A nanobody against a Bacteroidales MmcQ/YjbR family protein

The binder covered a surface formed by a helix near the target's N-terminus, a neighbouring stretch of β-sheet and nearby loops, where charged and hydrophobic side chains lay close together. The target was an MmcQ/YjbR family DNA-binding protein from Bacteroidales, possibly a single domain of it. All structures and binding outcomes here came from computational prediction, and none was measured in an experiment.

Target sequence: MNIEDVRYYALGLGDVTEDMFAENWLSFRVGGKWFLLVWLESPEPRVAVKLPPEVGLELRERYPGVQPAYHMNKSHWNDLYLERLGDGFIREQIARSYRLVSDSLPKRGNRENGKGRT

Starting nanobody sequence: QVQLQESGGGLVQAGGSLRLSCAASGSTSRILSMGWYRQAPGKEREFVAGILGKVYTFYADSVKGRFTISRDNDTVYLQMNSLKPEDTAVYYCAASLARRSSRSLRVDYWGQGTQVTVSS

Modelled complex:
Amino acid sequence: MNIEDVRYYALGLGDVTEDMFAENWLSFRVGGKWFLLVWLESPEPRVAVKLPPEVGLELRERYPGVQPAYHMNKSHWNDLYLERLGDGFIREQIARSYRLVSDSLPKRGNRENGKGRT
Amino acid sequence: QVQLQESGGGLVQAGGSLRLSCAASGSTSRILSMGWYRQAPGKEREFVAGILGKVYTFYADSVKGRFTISRDNDTVYLQMNSLKPEDTAVYYCAASLARRSSRSLRVDYWGQGTQVTVSS
Repeated sequence: MNIEDVRYYALGLGDVTEDMFAENWLSFRVGGKWFLLVWLESPEPRVAVKLPPEVGLELRERYPGVQPAYHMNKSHWNDLYLERLGDGFIREQIARSYRLVSDSLPKRGNRENGKGRT
Repeated sequence: QVQLQESGGGLVQAGGSLRLSCAASGSTSRILSMGWYRQAPGKEREFVAGILGKVYTFYADSVKGRFTISRDNDTVYLQMNSLKPEDTAVYYCAASLARRSSRSLRVDYWGQGTQVTVSS
């Protein structure tokens, strides 16, 4: 996967917005919160995703293409090196990040209906 | 809100080279990508080359190895080598902003176009 393939996949996950910040970062948000970041000046194509710390630790031990995020909080943010990893694995980690962030959002329209809805 | 101005088009013999330039002006701080499209007579406008940010380049298969895109601030360049008569077209500069909420790929701003004519 190249960066354009990542953009296409991320924008298809639902309620995703893409925007730039600091003139050299591309961000992807769900519910206004980041789940995927791209440094636009990286010497090697990589994307940063948010993972549970224990998942991030396990993946970094198994995959040389998964490393602590260079520019972000290292406990949750991990860099995926696109040329070192399979396409299916990259999609899986992006989807996992999306779900992690999406599940942390205040639930729309369910505050009156509460129980049994997530 | 963004204006794009192409230059560098002209007439060249097959096997020759041209370098196109496109300068962006106006509200340029939100430009995520710049690139080039072309339209030959009787054909639809087609993607030629693009650059996302400053380093991520993409090319149509028909131009790989012959064309090189680069970007310096708000100016994008297309170096066209080993030109063929089939490269004859109007070349359009394109720019896209980052604000997307769908998979729809679109160009937000177009230049006026510059003619490239490759004679056999």

Residues are numbered sequentially along each chain, with no antibody numbering scheme. At the start, the binder's L32 in CDR1 lay against target M20, L26 and L40. In CDR2, L52 met target I3 and R7, V55 met E41, and F58 met E4, while Y56 rested on target I3, L40 and P45 and hydrogen-bonded to the backbone of W39. Each trial mutated the best binder so far, the incumbent, and was compared with it.

Trial 1 made A98I in CDR3 and was superior by the score. The alanine had only grazed target E18, D19 and M20, whereas isoleucine packed against them, probably because its larger side chain could span the gap. Nearby, binder S96 gained hydrogen bonds to target R7 and Y8, and the backbone of binder L97 gained one to R7. Although some CDR2 packing was lost, this design became the incumbent.

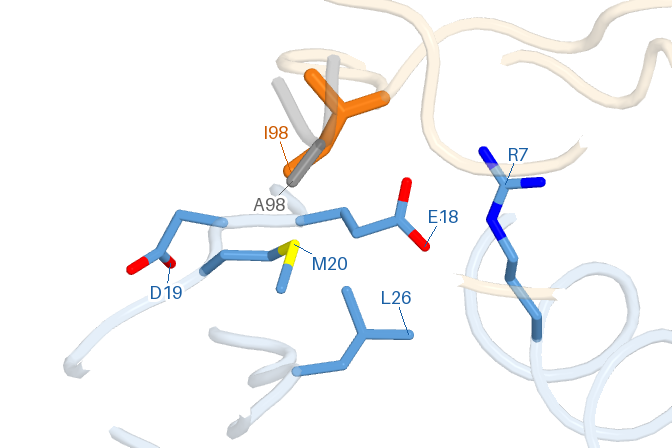
A98I beside target R7, E18, D19, M20 and L26, with the old side chain gray, the new one orange and target residues blue. The close-ups each come from a single predicted structure, whose polar contacts are dashed; the text follows the consensus of the predictions, so the two can differ.

Trial 2 combined F58R in CDR2 with L97F in CDR3, and the pair was far inferior by the score. F58 had covered target N2 and E4; arginine kept only E4 and formed no salt bridge despite the opposite charges. F97 lost the backbone hydrogen bond to target R7. Either mutation could have been responsible.

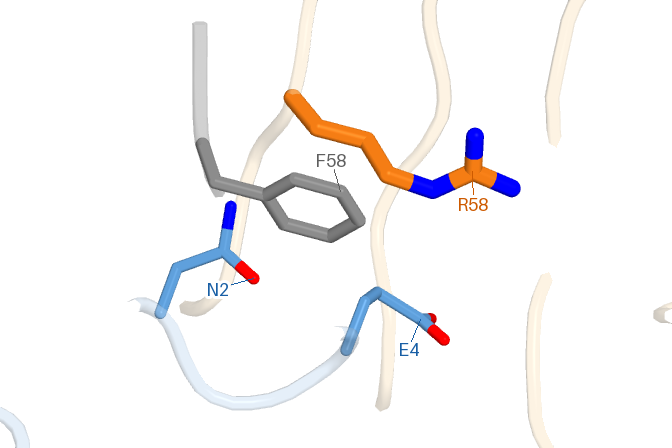
F58R with target N2 and E4.

In trial 3, Y56W in CDR2 proved far inferior. Tyrosine had packed on target I3 and P45 and hydrogen-bonded to the I3 backbone. Tryptophan spread further, onto target V38, L40 and S42, and bonded to the backbone of L40 and S42 instead. A salt bridge from binder K54 to target E23 also disappeared. The broader contact did not help, perhaps because the tyrosine's size and hydroxyl fitted this site more closely.

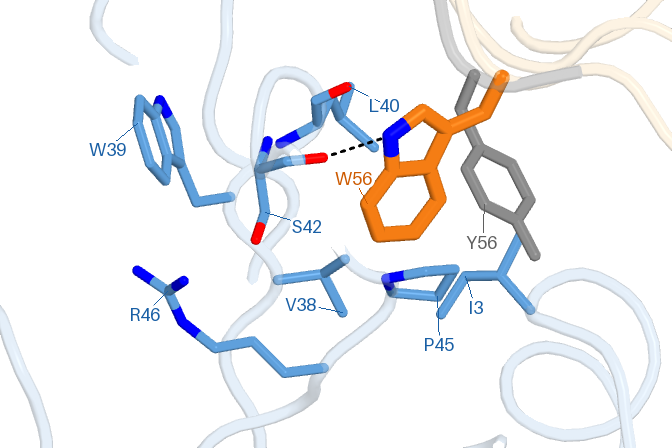
Y56W among target I3, V38, W39, L40, S42, P45 and R46.

Trial 4, L97Q/S104W in CDR3, also scored as far inferior. Q97 preserved the backbone bond to target R7, and W104 merely skimmed target Y8 and L11, little more than serine had done at Y8. Elsewhere, the binder's S96, Y56 and K54 lost polar contacts with target Y8, I3 and E23, respectively. The loops may have shifted, but the cost could not be assigned to either mutation.

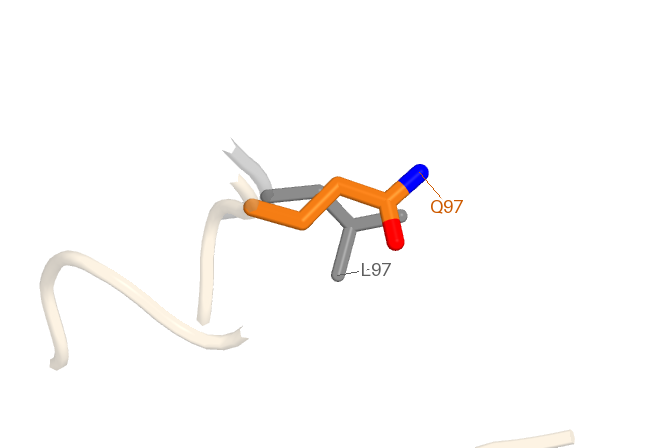
L97Q, with no target residue near enough to be drawn.

Trial 5 introduced I98R/L105G in CDR3, which was superior by the score. Arginine touched target E18, D19 and M20 more lightly than isoleucine had, and glycine gave up a faint contact with target Y8. Meanwhile binder L32 gained packing on target E18, L52 on I3 and V55 on L40, although K54 lost its salt bridge. A positive charge near the acidic E18 and D19 may have helped, but no salt bridge appeared there. Both mutations were carried forward in the new incumbent.

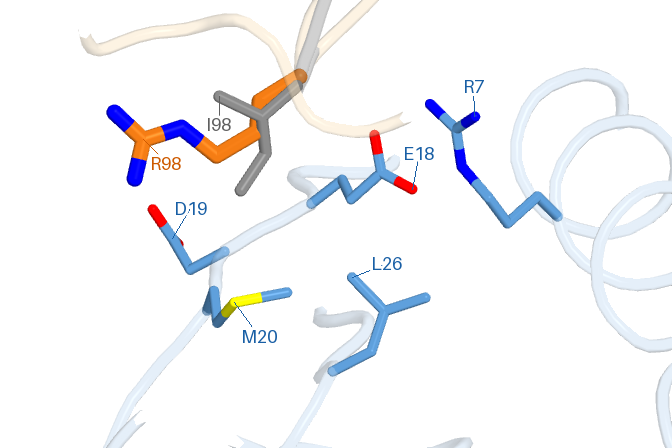
I98R alongside target R7, E18, D19, M20 and L26.

With R98I, trial 6 restored the isoleucine while keeping G105, and the result was inferior. Packing on target E18, D19 and M20 returned and binder Y56 gained contacts, but binder L32 came away from target E18 and M20, and L52 from L40. Arginine was therefore the preferred residue in this background, possibly because it let those leucines settle against the target.

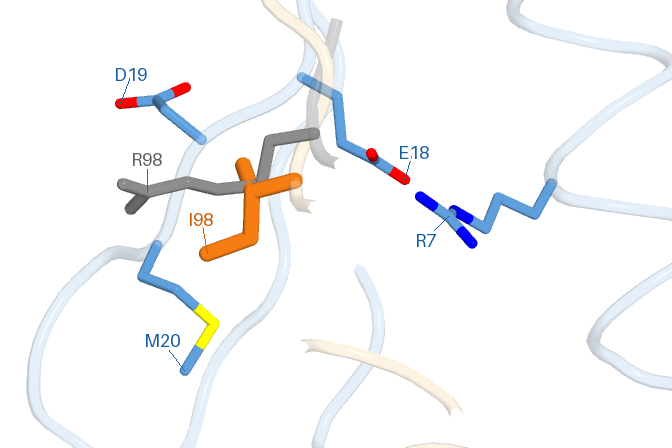
R98I near target R7, E18, D19 and M20.

Trial 7 paired S33N in CDR1 with G53R in CDR2 and was far inferior by the score. S33 had hydrogen-bonded to target E4, and G53 had sat just within reach of target M20 and L40. The model could not place the variant with confidence, so its contacts were unknown. A long, charged side chain might have crowded that hydrophobic patch, but the asparagine could not be excluded as the cause.

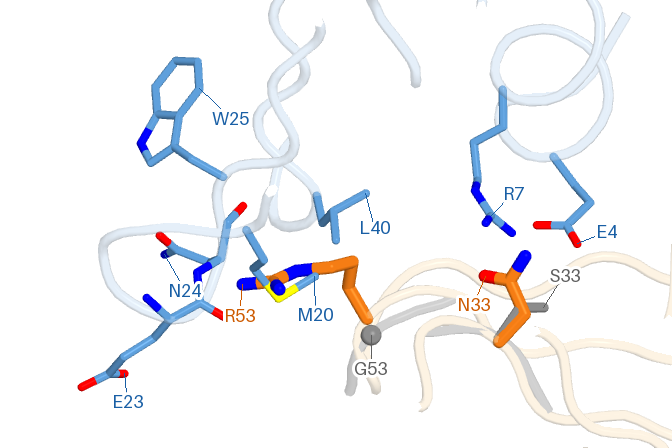
S33N/G53R laid onto the earlier design's pose, with target E4, R7, M20, E23, N24, W25 and L40.

R100M in CDR3, tested in trial 8, left the score essentially unchanged. The arginine had made no consistent contact, and methionine only brushed target D15, V16 and T17. The position seemed peripheral, and the incumbent kept R100.

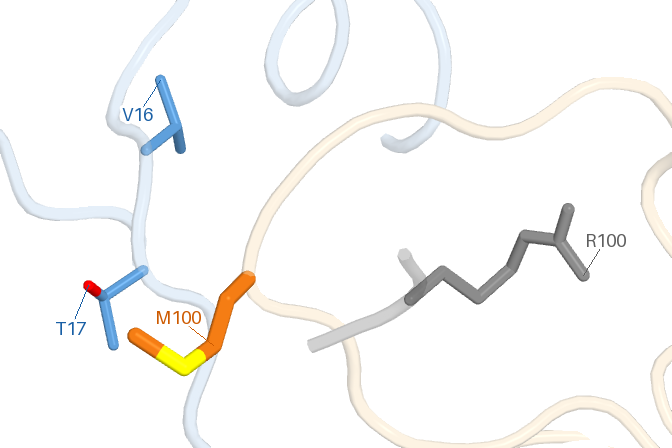
R100M near target V16 and T17, with the old binder laid onto the new pose.

Trial 9 made R99K/R106E in CDR3, giving a far inferior design. K99 kept a backbone hydrogen bond to target E18, added another backbone interaction there and packed on target L11. R106 had formed a salt bridge with target D5 and had both packed on Y8 and bonded to it through its backbone; glutamate did none of this. Binder S33 and S96 also lost hydrogen bonds. Reversing the charge beside an acidic part of the helix was the likelier cause, although it was not tested alone.

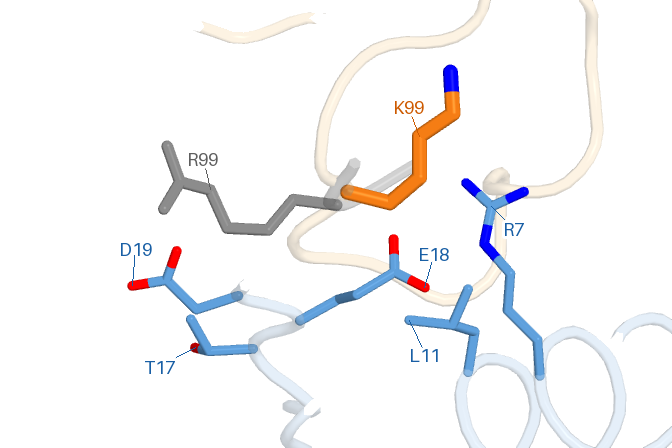
R99K with target R7, L11, T17, E18 and D19.

In trial 10, R99N alone was inferior by the score. Asparagine retained and extended the backbone bonding to target E18, and binder R100 gained a hydrogen bond to target Y8. These contacts did not explain the decline.

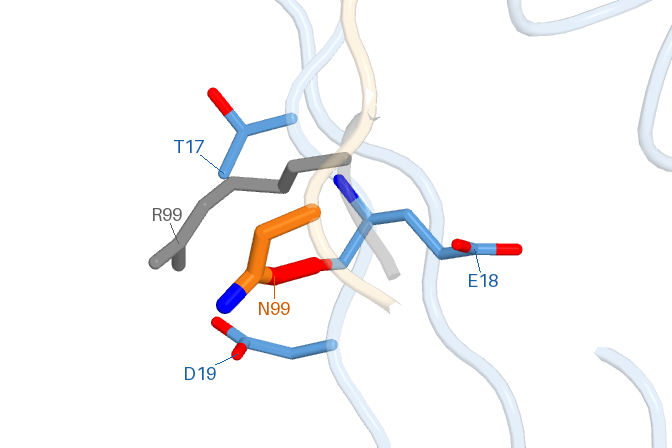
R99N beside target T17, E18 and D19.

Trial 11 brought together S33I in CDR1 and K54R in CDR2, and by the score it was superior. Position 33 traded its hydrogen bond to target E4 for packing on target R7, whose long aliphatic stem can support a hydrophobic side chain. R54 lightly touched target E23, where lysine had by then had no consistent contact. Binder R106 gained packing and a salt bridge with target E4, while L52, Y56 and F58 each shed some packing. Isoleucine may have freed E4 for R106, but the mutations were not separated. Both entered the incumbent.

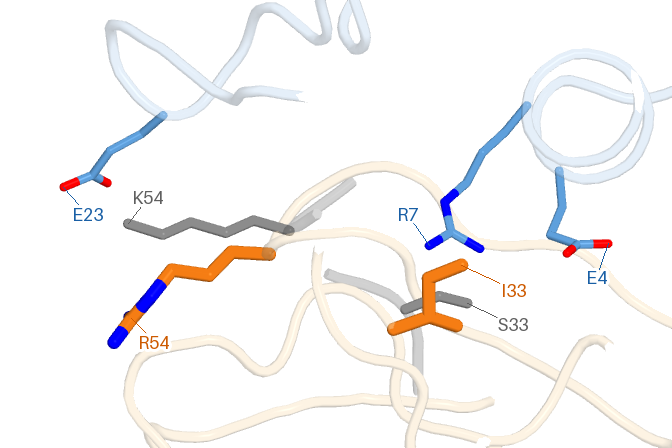
S33I/K54R with target E4, R7 and E23.

F58L in CDR2 made trial 12 far inferior. Phenylalanine had packed on target E4, and leucine touched both N2 and E4. Binder I33 also reached target E4, and binder S102 gained a backbone bond to target L11. No lost contact accounted for the result, though a flat aromatic ring may have covered the start of the helix better than a branched side chain.

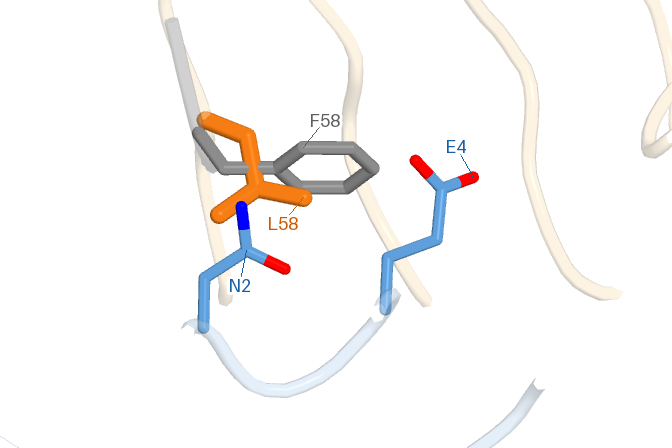
F58L next to target N2 and E4.

Trial 13, R98I/S104T in CDR3, was level with the incumbent by the score. I98 packed on target E18, where arginine had only grazed E18 and M20, and neither serine nor threonine at 104 engaged the target. Binder L32 again lost target E18, while F58 gained N2. The advantage of arginine in trial 6 thus seemed to depend on context, or was offset by T104. Neither mutation was kept.

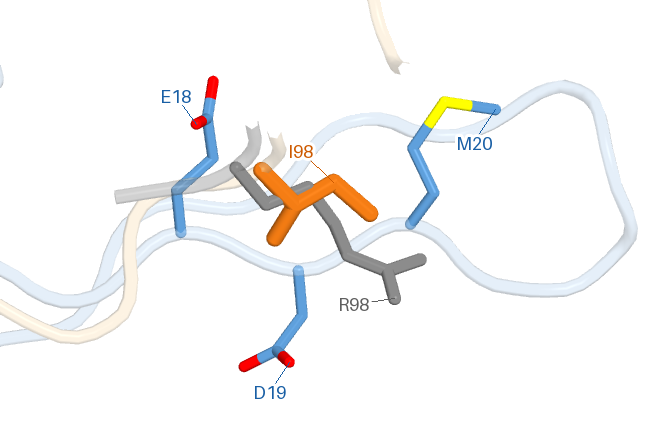
R98I with target E18, D19 and M20.

Trial 14 tested F58Y/G105L, in CDR2 and CDR3, and the score stayed about the same. Tyrosine kept the packing on target E4 and added N2, leucine lacked glycine's faint contact with target Y8, and binder L32 lost target E18. Since Y58 touched the same residues as L58 had, the result fitted a preference for an aromatic ring, with the caveat that position 105 changed too. The incumbent stood.

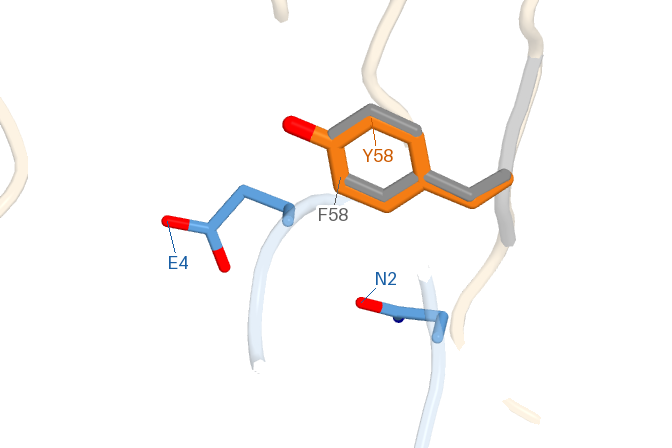
F58Y beside target N2 and E4.

S96F in CDR3, the mutation in trial 15, was far inferior by the score. Serine had only lightly touched target R7, and phenylalanine made no lasting contact. However, binder L97 lost its backbone bond to target R7, and R99 lost both its packing on target L11 and a backbone bond to E18. The bulky ring probably displaced the following stretch of CDR3.

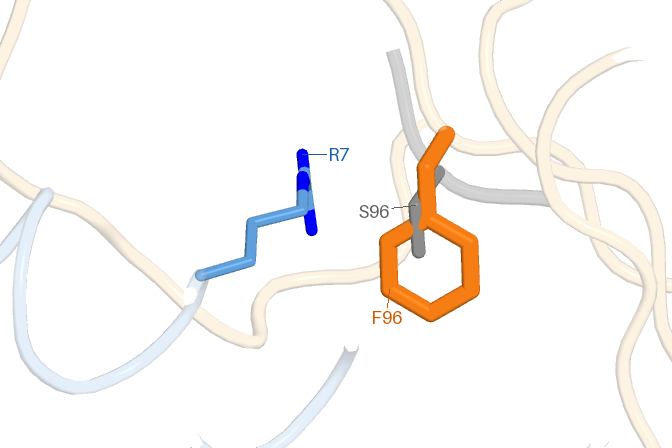
S96F near target R7.

In trial 16, G105D in CDR3 made no appreciable difference to the score and was not adopted. Aspartate, like glycine, only skimmed target Y8. Together with trial 14, this suggested a permissive position.

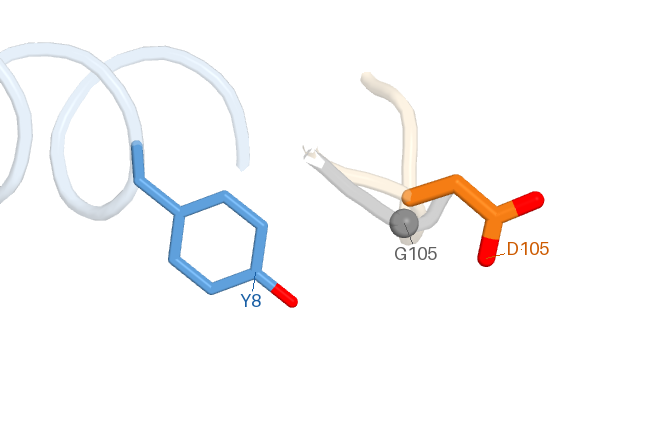
G105D with target Y8.

Trial 17 put L32D/I33E into CDR1, and the variant was far inferior. L32 had packed on target R7, E18, M20 and L26, of which aspartate kept only M20. E33 replaced packing on target R7 with a salt bridge, but sat close to the like charge of target E4. Binder L97 and R99 lost backbone bonds, and R106 lost its packing on target E4. Charge on a greasy patch and repulsion from E4 were both plausible costs.

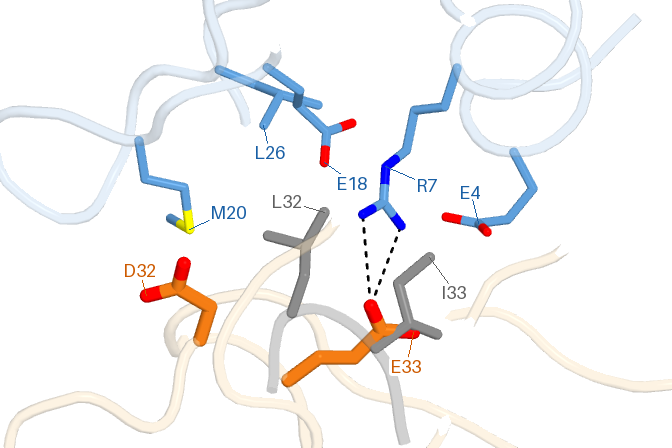
L32D/I33E among target E4, R7, E18, M20 and L26.

Trial 18 made I33L in CDR1, which the score rated far inferior. Leucine packed on target E4 instead of R7, and binder R106 lost its own packing on E4. Because the two isomers are similarly hydrophobic, shape probably mattered: isoleucine branches close to the backbone, whereas leucine branches further out and may have intruded on R106.

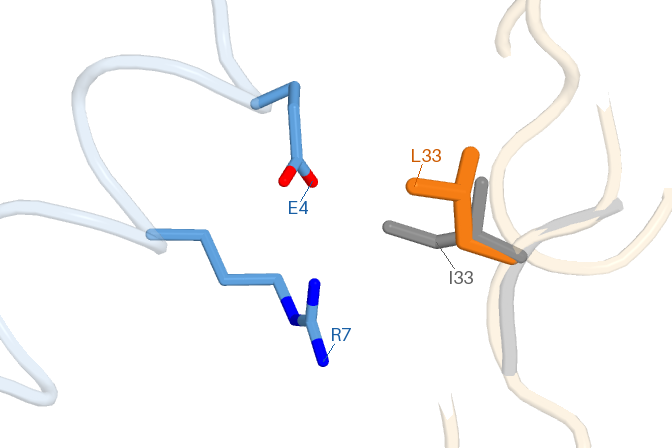
I33L with target E4 and R7.

The best design overall came from trial 11 and carried S33I/K54R/A98R/L105G relative to the start. It was far superior to the starting nanobody by the score, and its interface was predicted with confidence.

Final nanobody sequence: QVQLQESGGGLVQAGGSLRLSCAASGSTSRILIMGWYRQAPGKEREFVAGILGRVYTFYADSVKGRFTISRDNDTVYLQMNSLKPEDTAVYYCAASLRRRSSRSGRVDYWGQGTQVTVSS

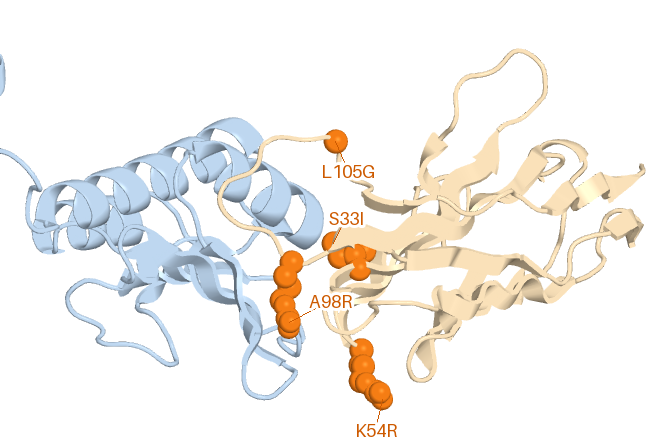
The whole final complex, with the target pale blue, the binder pale orange and side chains that differ from the start as orange spheres.

The predictions favored a hydrophobic core of binder L32, L52 and V55 over the target's M20, L26 and L40, with isoleucine at binder 33 against target R7. At the start of the target helix, they favored tyrosine at binder 56, bonded to the I3 backbone, and an aromatic ring at 58 over target E4. In CDR3, they favored a small residue at 96, which appeared to let the backbones of L97 and R99 bond to target R7 and E18. Arginine was preferred to asparagine at 99, despite lying near target R7 in the final model, and R106 paired with target E4 and D5 while resting on Y8. Arginine at 98 was a context-dependent preference, and binder positions 100 and 105 tolerated the changes tried.

The predictions argued most directly against leucine at binder 33 or 58, tryptophan at 56 and phenylalanine at 96. Acidic residues at 32, 33 or 106 and the bulky arginine at 53 were also suspect, though each was tested only as part of a pair. Across this surface, predicted binding appeared to depend more on side-chain shape and on preserving neighbouring interactions than on how much of the target any one residue touched.